# Editing an antibody Fv against an HTH domain-containing protein from Treponema

The target is an HTH domain-containing protein from Treponema.

Target sequence: MGNKRLSLSNYRRALQIDELIAAEKYPNVAFLMQKFECSEATVLRAIETLRNDFGAEILYDRSRKGYYYAEPHFRLIASFTTEKQIIAAHLMTNLLKVVKDTPIYNQAIEVYKSL

Starting binder, an antibody Fv with each chain numbered sequentially: VH: EVKLVESGGGLVKLGGSLKLSCAASGFTFSEYSMSWVRQTPEKRLELVAAINSDGDRTYYPDTVKGLFTISRDNAKNTLYLQMSRLKSEDTALYYCTRGLRGRPLVSRLDYWGQGTSVTVSS VL: DIVLTQSTSSLSASLGDRVTITCRASQDGYDQLSWYQQRPDGTVKLLIYYAKTLNSGVPSRFSGSGSGTDYSLTITNLEQEDIATYFCQQYDGPEGLTFGGGTKLEIK

In silico complex, binder last:
Amino acid sequence: MGNKRLSLSNYRRALQIDELIAAEKYPNVAFLMQKFECSEATVLRAIETLRNDFGAEILYDRSRKGYYYAEPHFRLIASFTTEKQIIAAHLMTNLLKVVKDTPIYNQAIEVYKSL
Amino acid sequence: EVKLVESGGGLVKLGGSLKLSCAASGFTFSEYSMSWVRQTPEKRLELVAAINSDGDRTYYPDTVKGLFTISRDNAKNTLYLQMSRLKSEDTALYYCTRGLRGRPLVSRLDYWGQGTSVTVSS
Amino acid sequence: DIVLTQSTSSLSASLGDRVTITCRASQDGYDQLSWYQQRPDGTVKLLIYYAKTLNSGVPSRFSGSGSGTDYSLTITNLEQEDIATYFCQQYDGPEGLTFGGGTKLEIK
């Protein structure tokens, strides 16, 4: 369900998984566990976050033994191609938490979507 | 208002041929993979054919490979199933179904038609 | 080939009850598991995909759970319109897709 709050580390993992899948590297769970030095549950939660919270159509290819996007042009955040854009997205995420329930929240959401 | 309407079912003799059609509306047909799923008299569901959005990749289970041919006409928003050398085991309710956009040939099936009945008799 | 087993072929329950229908896969399908409702008139609707994701327009009393090889569909606050047969379905990359045998739900 989409009620979970994103942590900075979960968001960073989601961005890195998006980059790998978009580059057609076909990452699997074991590879991601090693890359992130985390549990299987943490990797599966990141995949679930991409599927449920960001609407990514992520499928597993059994012959390639890894994940891919159904639509090859899908990106989690369009135009995020640099570390600066990742940092900006992190900062906006924290700002959205702070301005929640204020009059500027909807304006802040629109800025976040444009990143 | 995604709508899938099957037609072409009926009674056919053992060893005969039949062509099913499915008229699609309410979505951009050419962007989606499509499939035929049958329900046997025992109420089991079986995929019998799938085709990708462009029509250049198809899937058939071994039970119907070489006997059934799936095709599509994206200009007419129509999916087809040509069945040949029909056997009593092919008696079923045949559903037209919509898959995902993009690369997958087989996937979850988010819209189903009402089905068209095929009965193979001796 | 992945085989899906729905061990219960038929269930009876009362209105307002909570019911759970199970599906077991012979192999891990990476949560590419869906649940379908087939009403007595033959109408089929997708309820759940990716094991837990509720399809648009499906009432929230339906939920999916499980991962790996063991999955469940739960219906709470059972209503008359929930009389149907429920199928799980998993697709397995280039091998096509497979359906469970179905679980028929009847209301007492």

Every structure and every verdict on binding below was computed; none was measured in a laboratory.

## VH R to P at position 108, VL Y to M at position 50, VL D to L at position 92

With P108 in VH and M50 and L92 in VL, the variant was predicted to destabilize the complex severely, so the baseline stayed as it was. In the baseline, VH R108 (CDR-H3) formed a salt bridge with the target's E57, and VL D92 (CDR-L3) formed one with the target's R62. VL Y50 (CDR-L2) packed against the target's R51 and L59 and hydrogen-bonded to E57 and the backbone of I58. The variant had no reliable modelled pose, so its new contacts are unknown. A likely factor is that neither proline nor leucine can offer a charge or a side-chain hydrogen bond.

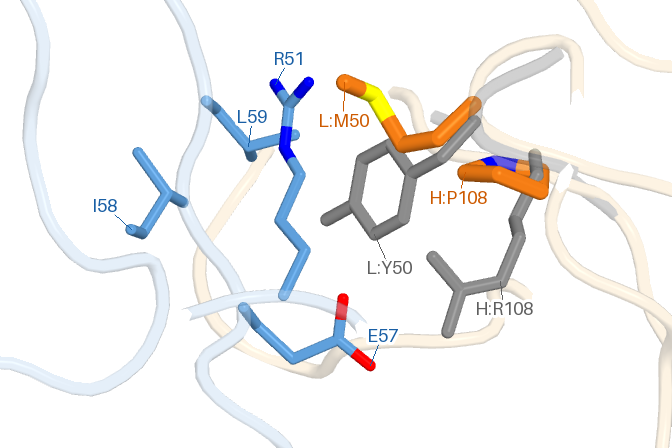
Close-up of VL Y to M at position 50 and VH R to P at position 108, laid onto the earlier design's pose, with the old side chains gray, the new ones orange and the target's R51, E57, I58 and L59 blue. Each close-up shows one of several predicted models, with close polar atoms joined by dashes; the discussion ignores those that don't recur across predictions.

## VH G to Y at position 102, VH R to F at position 103, VL Y to N at position 30

Y102 and F103 in VH, combined with N30 in VL, underperformed the baseline in silico by a wide margin and were dropped. VH R103 (CDR-H3) had been a hub: a salt bridge with the target's E24, packing on Y68 and P72, and hydrogen bonds to the backbones of Y69 and A70. Its neighbor G102 only came near A70 and E71, while VL Y30 (CDR-L1) packed on the target's Y60. No dependable pose emerged for the variant. Phenylalanine has no charge with which to answer E24, which may have contributed.

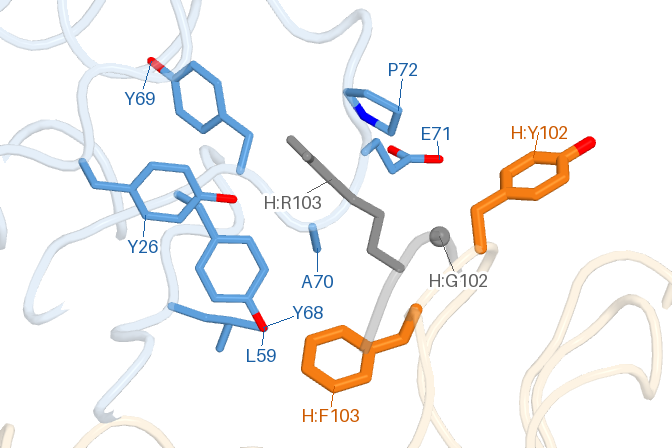
Close-up of VH R to F at position 103 and G to Y at position 102, laid onto the earlier design's pose, with the target's Y26, L59, Y68, Y69, A70, E71 and P72.

## VH R to K at position 103, VL Y to F at position 30, VL Q to P at position 32

This variant, carrying K103 in VH with F30 and P32 in VL, was far inferior by the score, and the baseline was kept. Lysine preserves the positive charge at 103, and phenylalanine preserves the ring at 30. Proline is the more drastic change: VL Q32 (CDR-L1) had packed on the target's L59 and Y60 and used its side chain to hydrogen-bond to the backbone of Y60. Proline's side chain cannot make that bond, a plausible reason for the loss, though the model could not place the variant with confidence and the three edits were not separated.

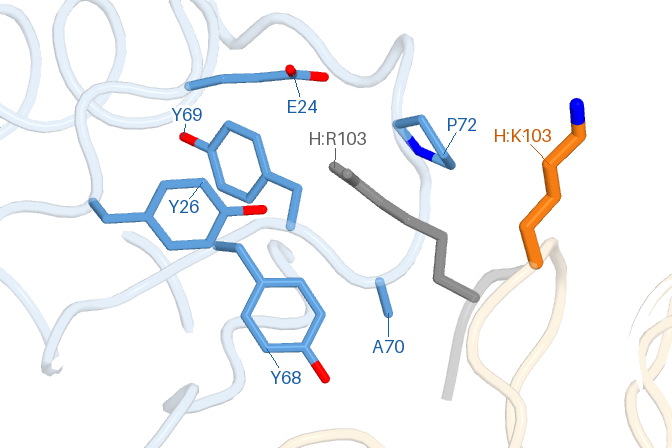
Close-up of VH R to K at position 103, with the target's E24, Y26, Y68, Y69, A70 and P72.

## VL D to S at position 31, VL G to S at position 93

Serines at VL 31 and 93 were predicted to improve binding, and the variant became the new baseline. Position 31 (CDR-L1) sat at the edge of the target's R51 both before and after. Position 93 (CDR-L3) went from no steady contact to a marginal one with the target's R62. Elsewhere, VL Y50 also came to pack on E57. These small shifts do not really explain the gain, and it cannot be assigned to either serine.

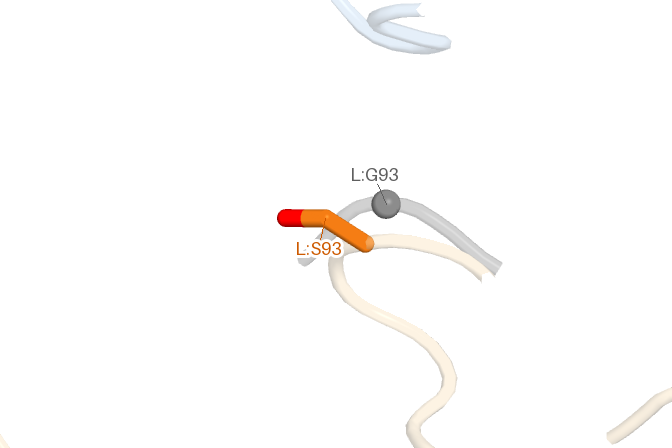
Close-up of VL G to S at position 93, where no target residue is close enough to be drawn.

## VH R to Y at position 108, VL S to T at position 31, VL Q to N at position 32

Y108 in VH, with T31 and N32 in VL, was predicted to impair binding, and the edits were not carried forward. VH Y108 still hydrogen-bonded to and packed on the target's E57, but the salt bridge was gone. VL T31 and N32 each gained a hydrogen bond to the target's R51. N32 kept its packing on L59 but lost its bond to the backbone of Y60. The new contacts evidently did not compensate, perhaps because tyrosine is neutral where arginine had matched E57's charge.

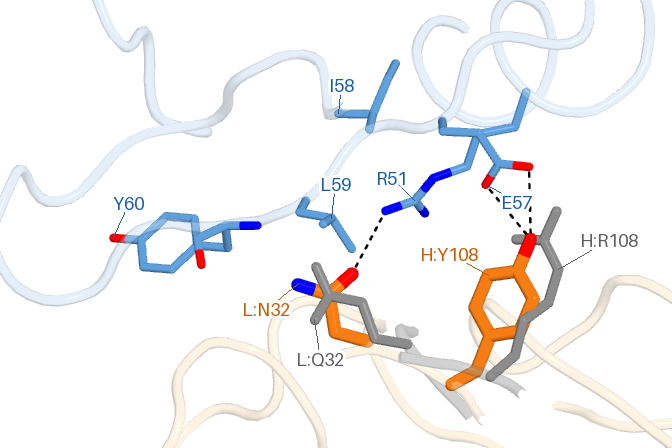
Close-up of VL Q to N at position 32 and VH R to Y at position 108, with the target's R51, E57, I58, L59 and Y60.

## VH R to K at position 103, VL S to G at position 31, VL S to Q at position 93

K103 in VH, together with G31 and Q93 in VL, scored about level with the baseline, which was retained. VH K103 kept the salt bridge with the target's E24, the packing on Y68 and P72, and the backbone bond with A70; only the side-chain bond to the backbone of Y69 disappeared. VL G31 stayed at the margin of R51, and Q93 formed a backbone-to-backbone hydrogen bond with R62. The near tie fits the idea that a long, positively charged side chain is what matters at VH 103.

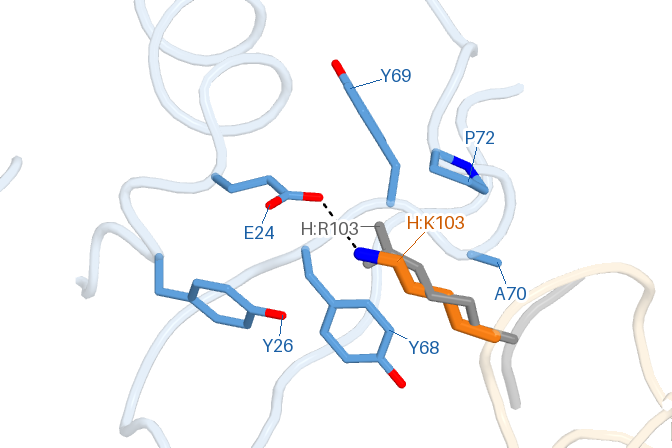
Close-up of VH R to K at position 103, with the target's E24, Y26, Y68, Y69, A70 and P72.

## VH R to K at position 101, VL D to S at position 92

Swapping in K101 in VH and S92 in VL left the predicted binding essentially unchanged, so neither edit was adopted here. VH K101 (CDR-H3) still packed on the target's E71, without the salt bridge arginine had made. VL S92 exchanged its salt bridge with the target's R62 for a hydrogen bond and kept packing there. Serine is small but polar, which may be why it was tolerated.

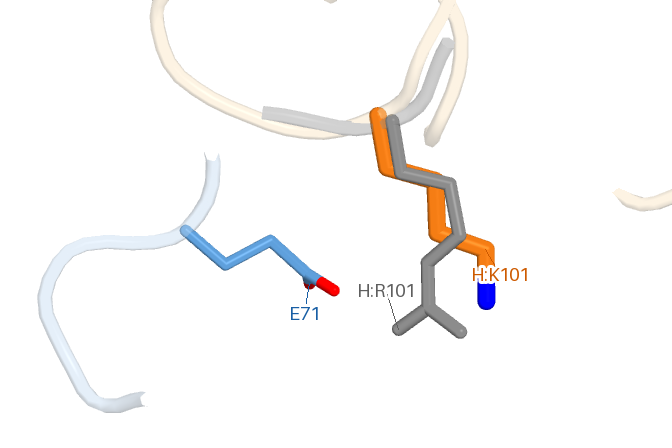
Close-up of VH R to K at position 101, with the target's E71.

## VH S to N at position 33, VH N to S at position 52, VL D to S at position 92

N33 and S52 in VH, combined with S92 in VL, outperformed the baseline in silico, and all three were carried forward. VH positions 33 (CDR-H1) and 52 (CDR-H2) had no steady target contact before or after. VL S92 again replaced the salt bridge with a hydrogen bond to the target's R62, while VL Y50 lost its packing on E57. The contacts do not account for the improvement, and the edits were not tested apart.

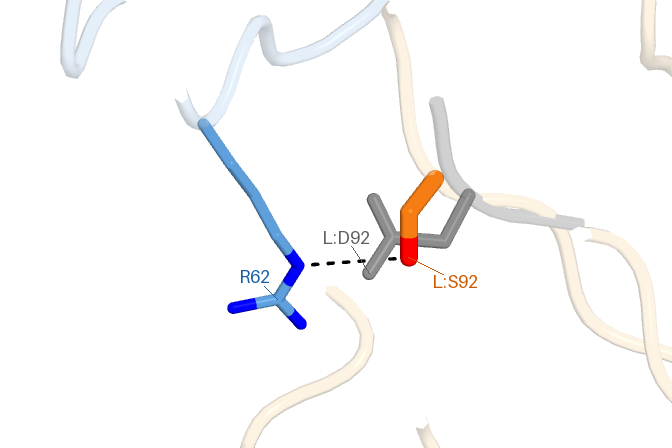
Close-up of VL D to S at position 92, with the target's R62.

## VH R to T at position 103, VL S to G at position 31, VL T to Y at position 53

The variant with T103 in VH and G31 and Y53 in VL was predicted to destabilize the complex strongly, leaving the baseline in place. VH T103 held the backbone bond with the target's A70 and added a side-chain bond to that same backbone, but lost the E24 salt bridge, the packing on Y68 and P72, and the bond to Y69. VL Y53 (CDR-L2) packed on R51 and N52 in place of threonine's hydrogen bond to N52. Threonine is probably too short, and lacks the charge, to do arginine's job.

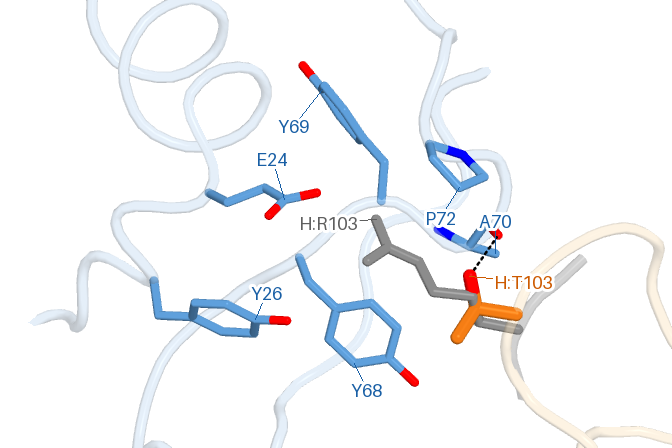
Close-up of VH R to T at position 103, with the target's E24, Y26, Y68, Y69, A70 and P72.

## VH R to F at position 103, VL S to I at position 93

F103 in VH with I93 in VL proved much inferior by the score and went no further. By this stage, VL S93 was hydrogen-bonding to the target's R62 through its backbone, and to Y68, which it also packed against. The modelled pose was too uncertain to show what replaced these contacts. Both new side chains are nonpolar, a likely handicap where E24 and Y68 had polar partners.

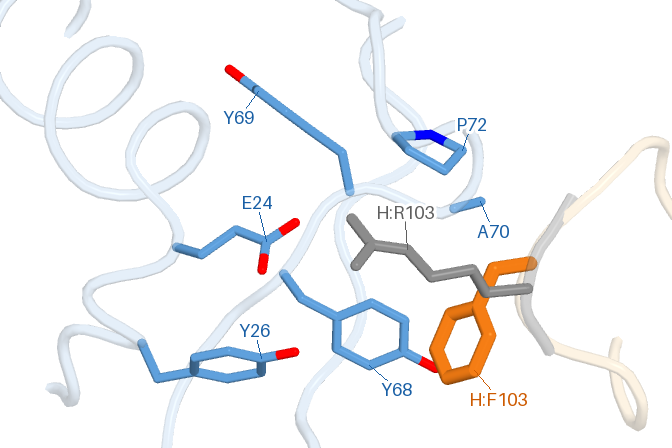
Close-up of VH R to F at position 103, laid onto the earlier design's pose, with the target's E24, Y26, Y68, Y69, A70 and P72.

## VH R to K at position 101, VH L to F at position 109, VL G to S at position 96

K101 and F109 in VH, plus S96 in VL, were predicted to stabilize the complex, and the variant became the baseline. VH K101 packed on the target's E71 just as R101 had in the preceding baseline, where the salt bridge was already absent. VH 109 (CDR-H3) and VL 96 (CDR-L3) made no steady contact in either version. Gains appeared elsewhere in VL: Q32 hydrogen-bonded to the target's R51, S93 packed on D61, and P94 packed on S63. Which edit brought them about is unresolved.

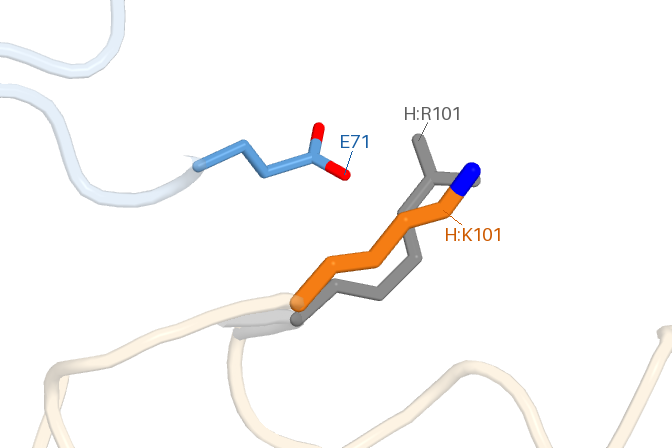
Close-up of VH R to K at position 101, with the target's E71.

## VH R to I at position 103, VL Y to I at position 30, VL P to L at position 94

Predicted binding was badly impaired by I103 in VH with I30 and L94 in VL, and the baseline stood. VL Y30 had been packing on the target's Y60 and R62, with its backbone bonded to R51; VL P94 (CDR-L3) had packed on S63. No trustworthy pose was obtained. Isoleucine cannot supply the positive charge that faced E24, a probable contributor.

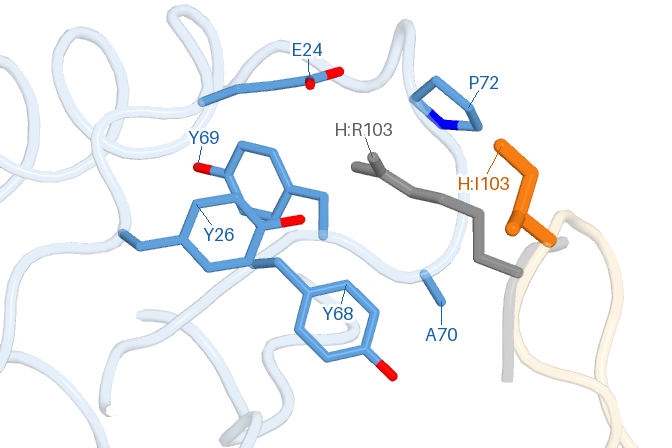
Close-up of VH R to I at position 103, laid onto the earlier design's pose, with the target's E24, Y26, Y68, Y69, A70 and P72.

## VH P to A at position 104, VH R to G at position 108, VL Y to R at position 30

A104 and G108 in VH, along with R30 in VL, far underperformed the baseline in silico and were discarded. VH P104 (CDR-H3) had packed on the target's L59 and A70, and VH R108 had held its salt bridge with E57. The variant's own contacts could not be modelled reliably. Glycine has no side chain with which to reach E57, which probably hurt, but the shares of the other two edits are unknown.

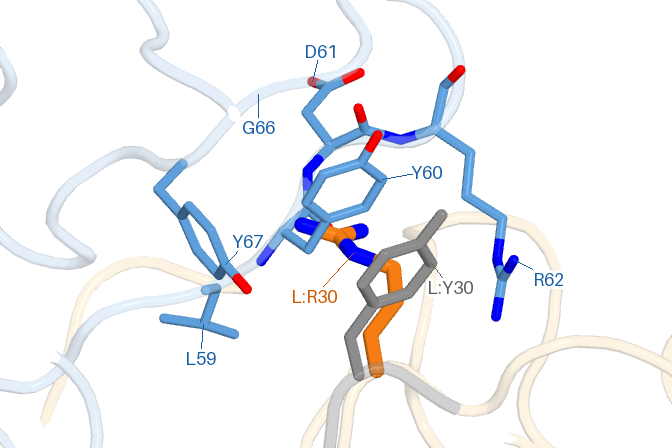
Close-up of VL Y to R at position 30, laid onto the earlier design's pose, with the target's L59, Y60, D61, R62, G66 and Y67.

## VH R to K at position 108, VL Y to E at position 50, VL S to Q at position 92

K108 in VH, accompanied by E50 and Q92 in VL, was predicted to destabilize the complex heavily, so nothing was carried over. Lysine retains the positive charge facing the target's E57. VL Y50, however, had packed on and hydrogen-bonded to that same E57, and glutamate there would set two negative charges near each other. That repulsion is a reasonable suspect, although the pose was not dependable enough to confirm it.

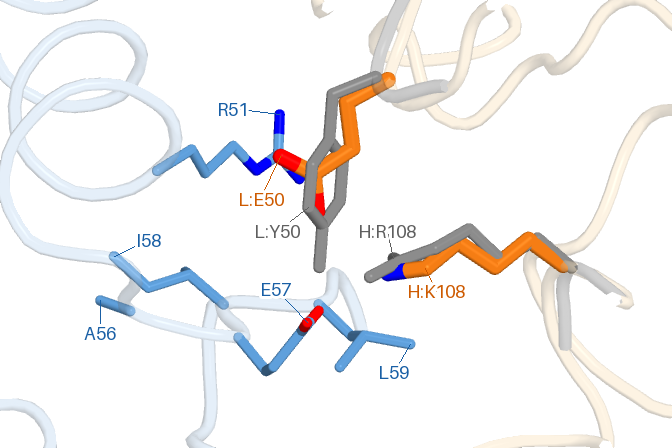
Close-up of VL Y to E at position 50 and VH R to K at position 108, laid onto the earlier design's pose, with the target's R51, A56, E57, I58 and L59.

## VH G to D at position 102, VH R to H at position 103

The pairing of D102 and H103 in VH was greatly inferior by the score, and the baseline was unchanged. Glycine at 102 had only skirted the target's A70 and E71, whereas R103 still held its full set of contacts around E24, Y68, Y69, A70 and P72. With no confident model of the variant, the cause is open; one possibility is that aspartate brought negative charge close to E71.

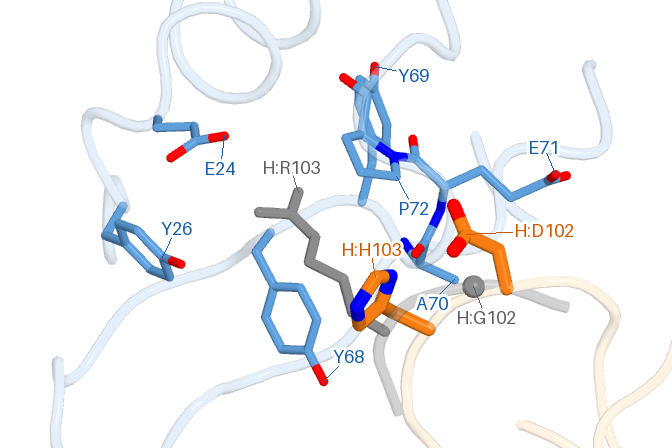
Close-up of VH R to H at position 103 and G to D at position 102, laid onto the earlier design's pose, with the target's E24, Y26, Y68, Y69, A70, E71 and P72.

## VL Y to W at position 30, VL T to V at position 53, VL P to V at position 94

W30, V53 and V94, all in VL, were predicted to impair binding severely, and the baseline was kept. W30 reproduced tyrosine's listed contacts with the target's R51, Y60 and R62. V53 packed on N52 but gave up the hydrogen bond, as valine's nonpolar side chain must, and V94 lost S63. Hydrogen bonds from VL D28 to R62 and from VL S93 to R62 and Y68 also vanished, while VL Q27 gained one to R62. The trial does not show which edit caused the wider losses.

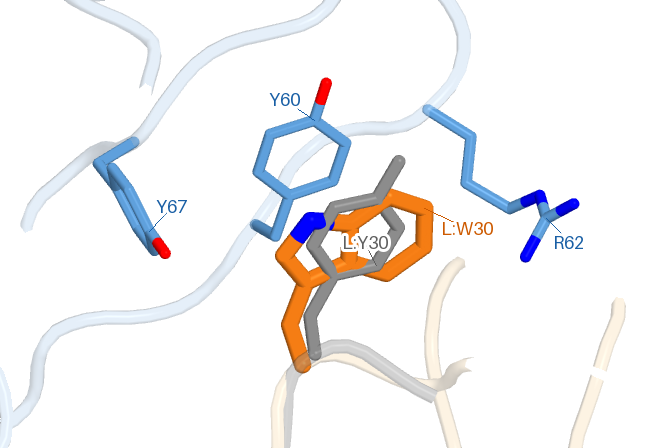
Close-up of VL Y to W at position 30, with the target's Y60, R62 and Y67.

## The best design

The best design was the variant that introduced VH K101, VH F109 and VL S96, on top of VH N33 and S52 and VL S31, S92 and S93. It was predicted to be far better than the start, with moderate confidence in its interface.

Final binder: VH: EVKLVESGGGLVKLGGSLKLSCAASGFTFSEYNMSWVRQTPEKRLELVAAISSDGDRTYYPDTVKGLFTISRDNAKNTLYLQMSRLKSEDTALYYCTRGLKGRPLVSRFDYWGQGTSVTVSS VL: DIVLTQSTSSLSASLGDRVTITCRASQDGYSQLSWYQQRPDGTVKLLIYYAKTLNSGVPSRFSGSGSGTDYSLTITNLEQEDIATYFCQQYSSPESLTFGGGTKLEIK

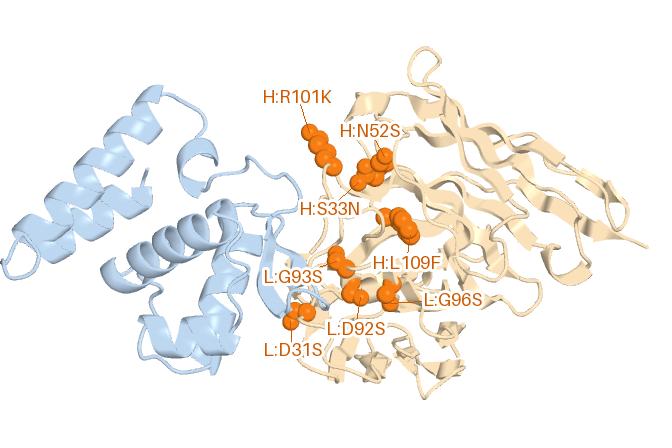
The whole final complex, with the target pale blue, the binder pale orange and the side chains that differ from the start shown as orange spheres.

## What this target wants from a binder

The predictions favor a long, positively charged side chain at VH 103, facing the target's E24, Y68 and P72. Arginine served throughout and lysine roughly matched it in one combination, while every variant with F, T, I or H there fell far behind, always alongside other edits. At VH 108, arginine opposite E57 is the safest choice: P, Y, G and K all sat in losing combinations, so lysine itself remains untested. VH 101 accepts R or K beside E71, and proline at VH 104 supplies packing on L59 and A70.

In VL, the predictions favor tyrosine at 50, which both packs and hydrogen-bonds around R51, E57 and I58, and glutamine at 32. Tyrosine at 30 is also best kept, though no replacement was tested alone and tryptophan preserved its contacts. Small polar residues suit 92 and 93, near R62 and Y68, and threonine at 53 can hydrogen-bond to N52. Proline at 94 adds packing on S63.

The main things to avoid are nonpolar replacements where the baseline used charge or hydrogen bonds, and, more tentatively, added negative charge near E57 or E71. Some gains came with edits at positions that never touched the target, so contacts alone do not tell the whole story.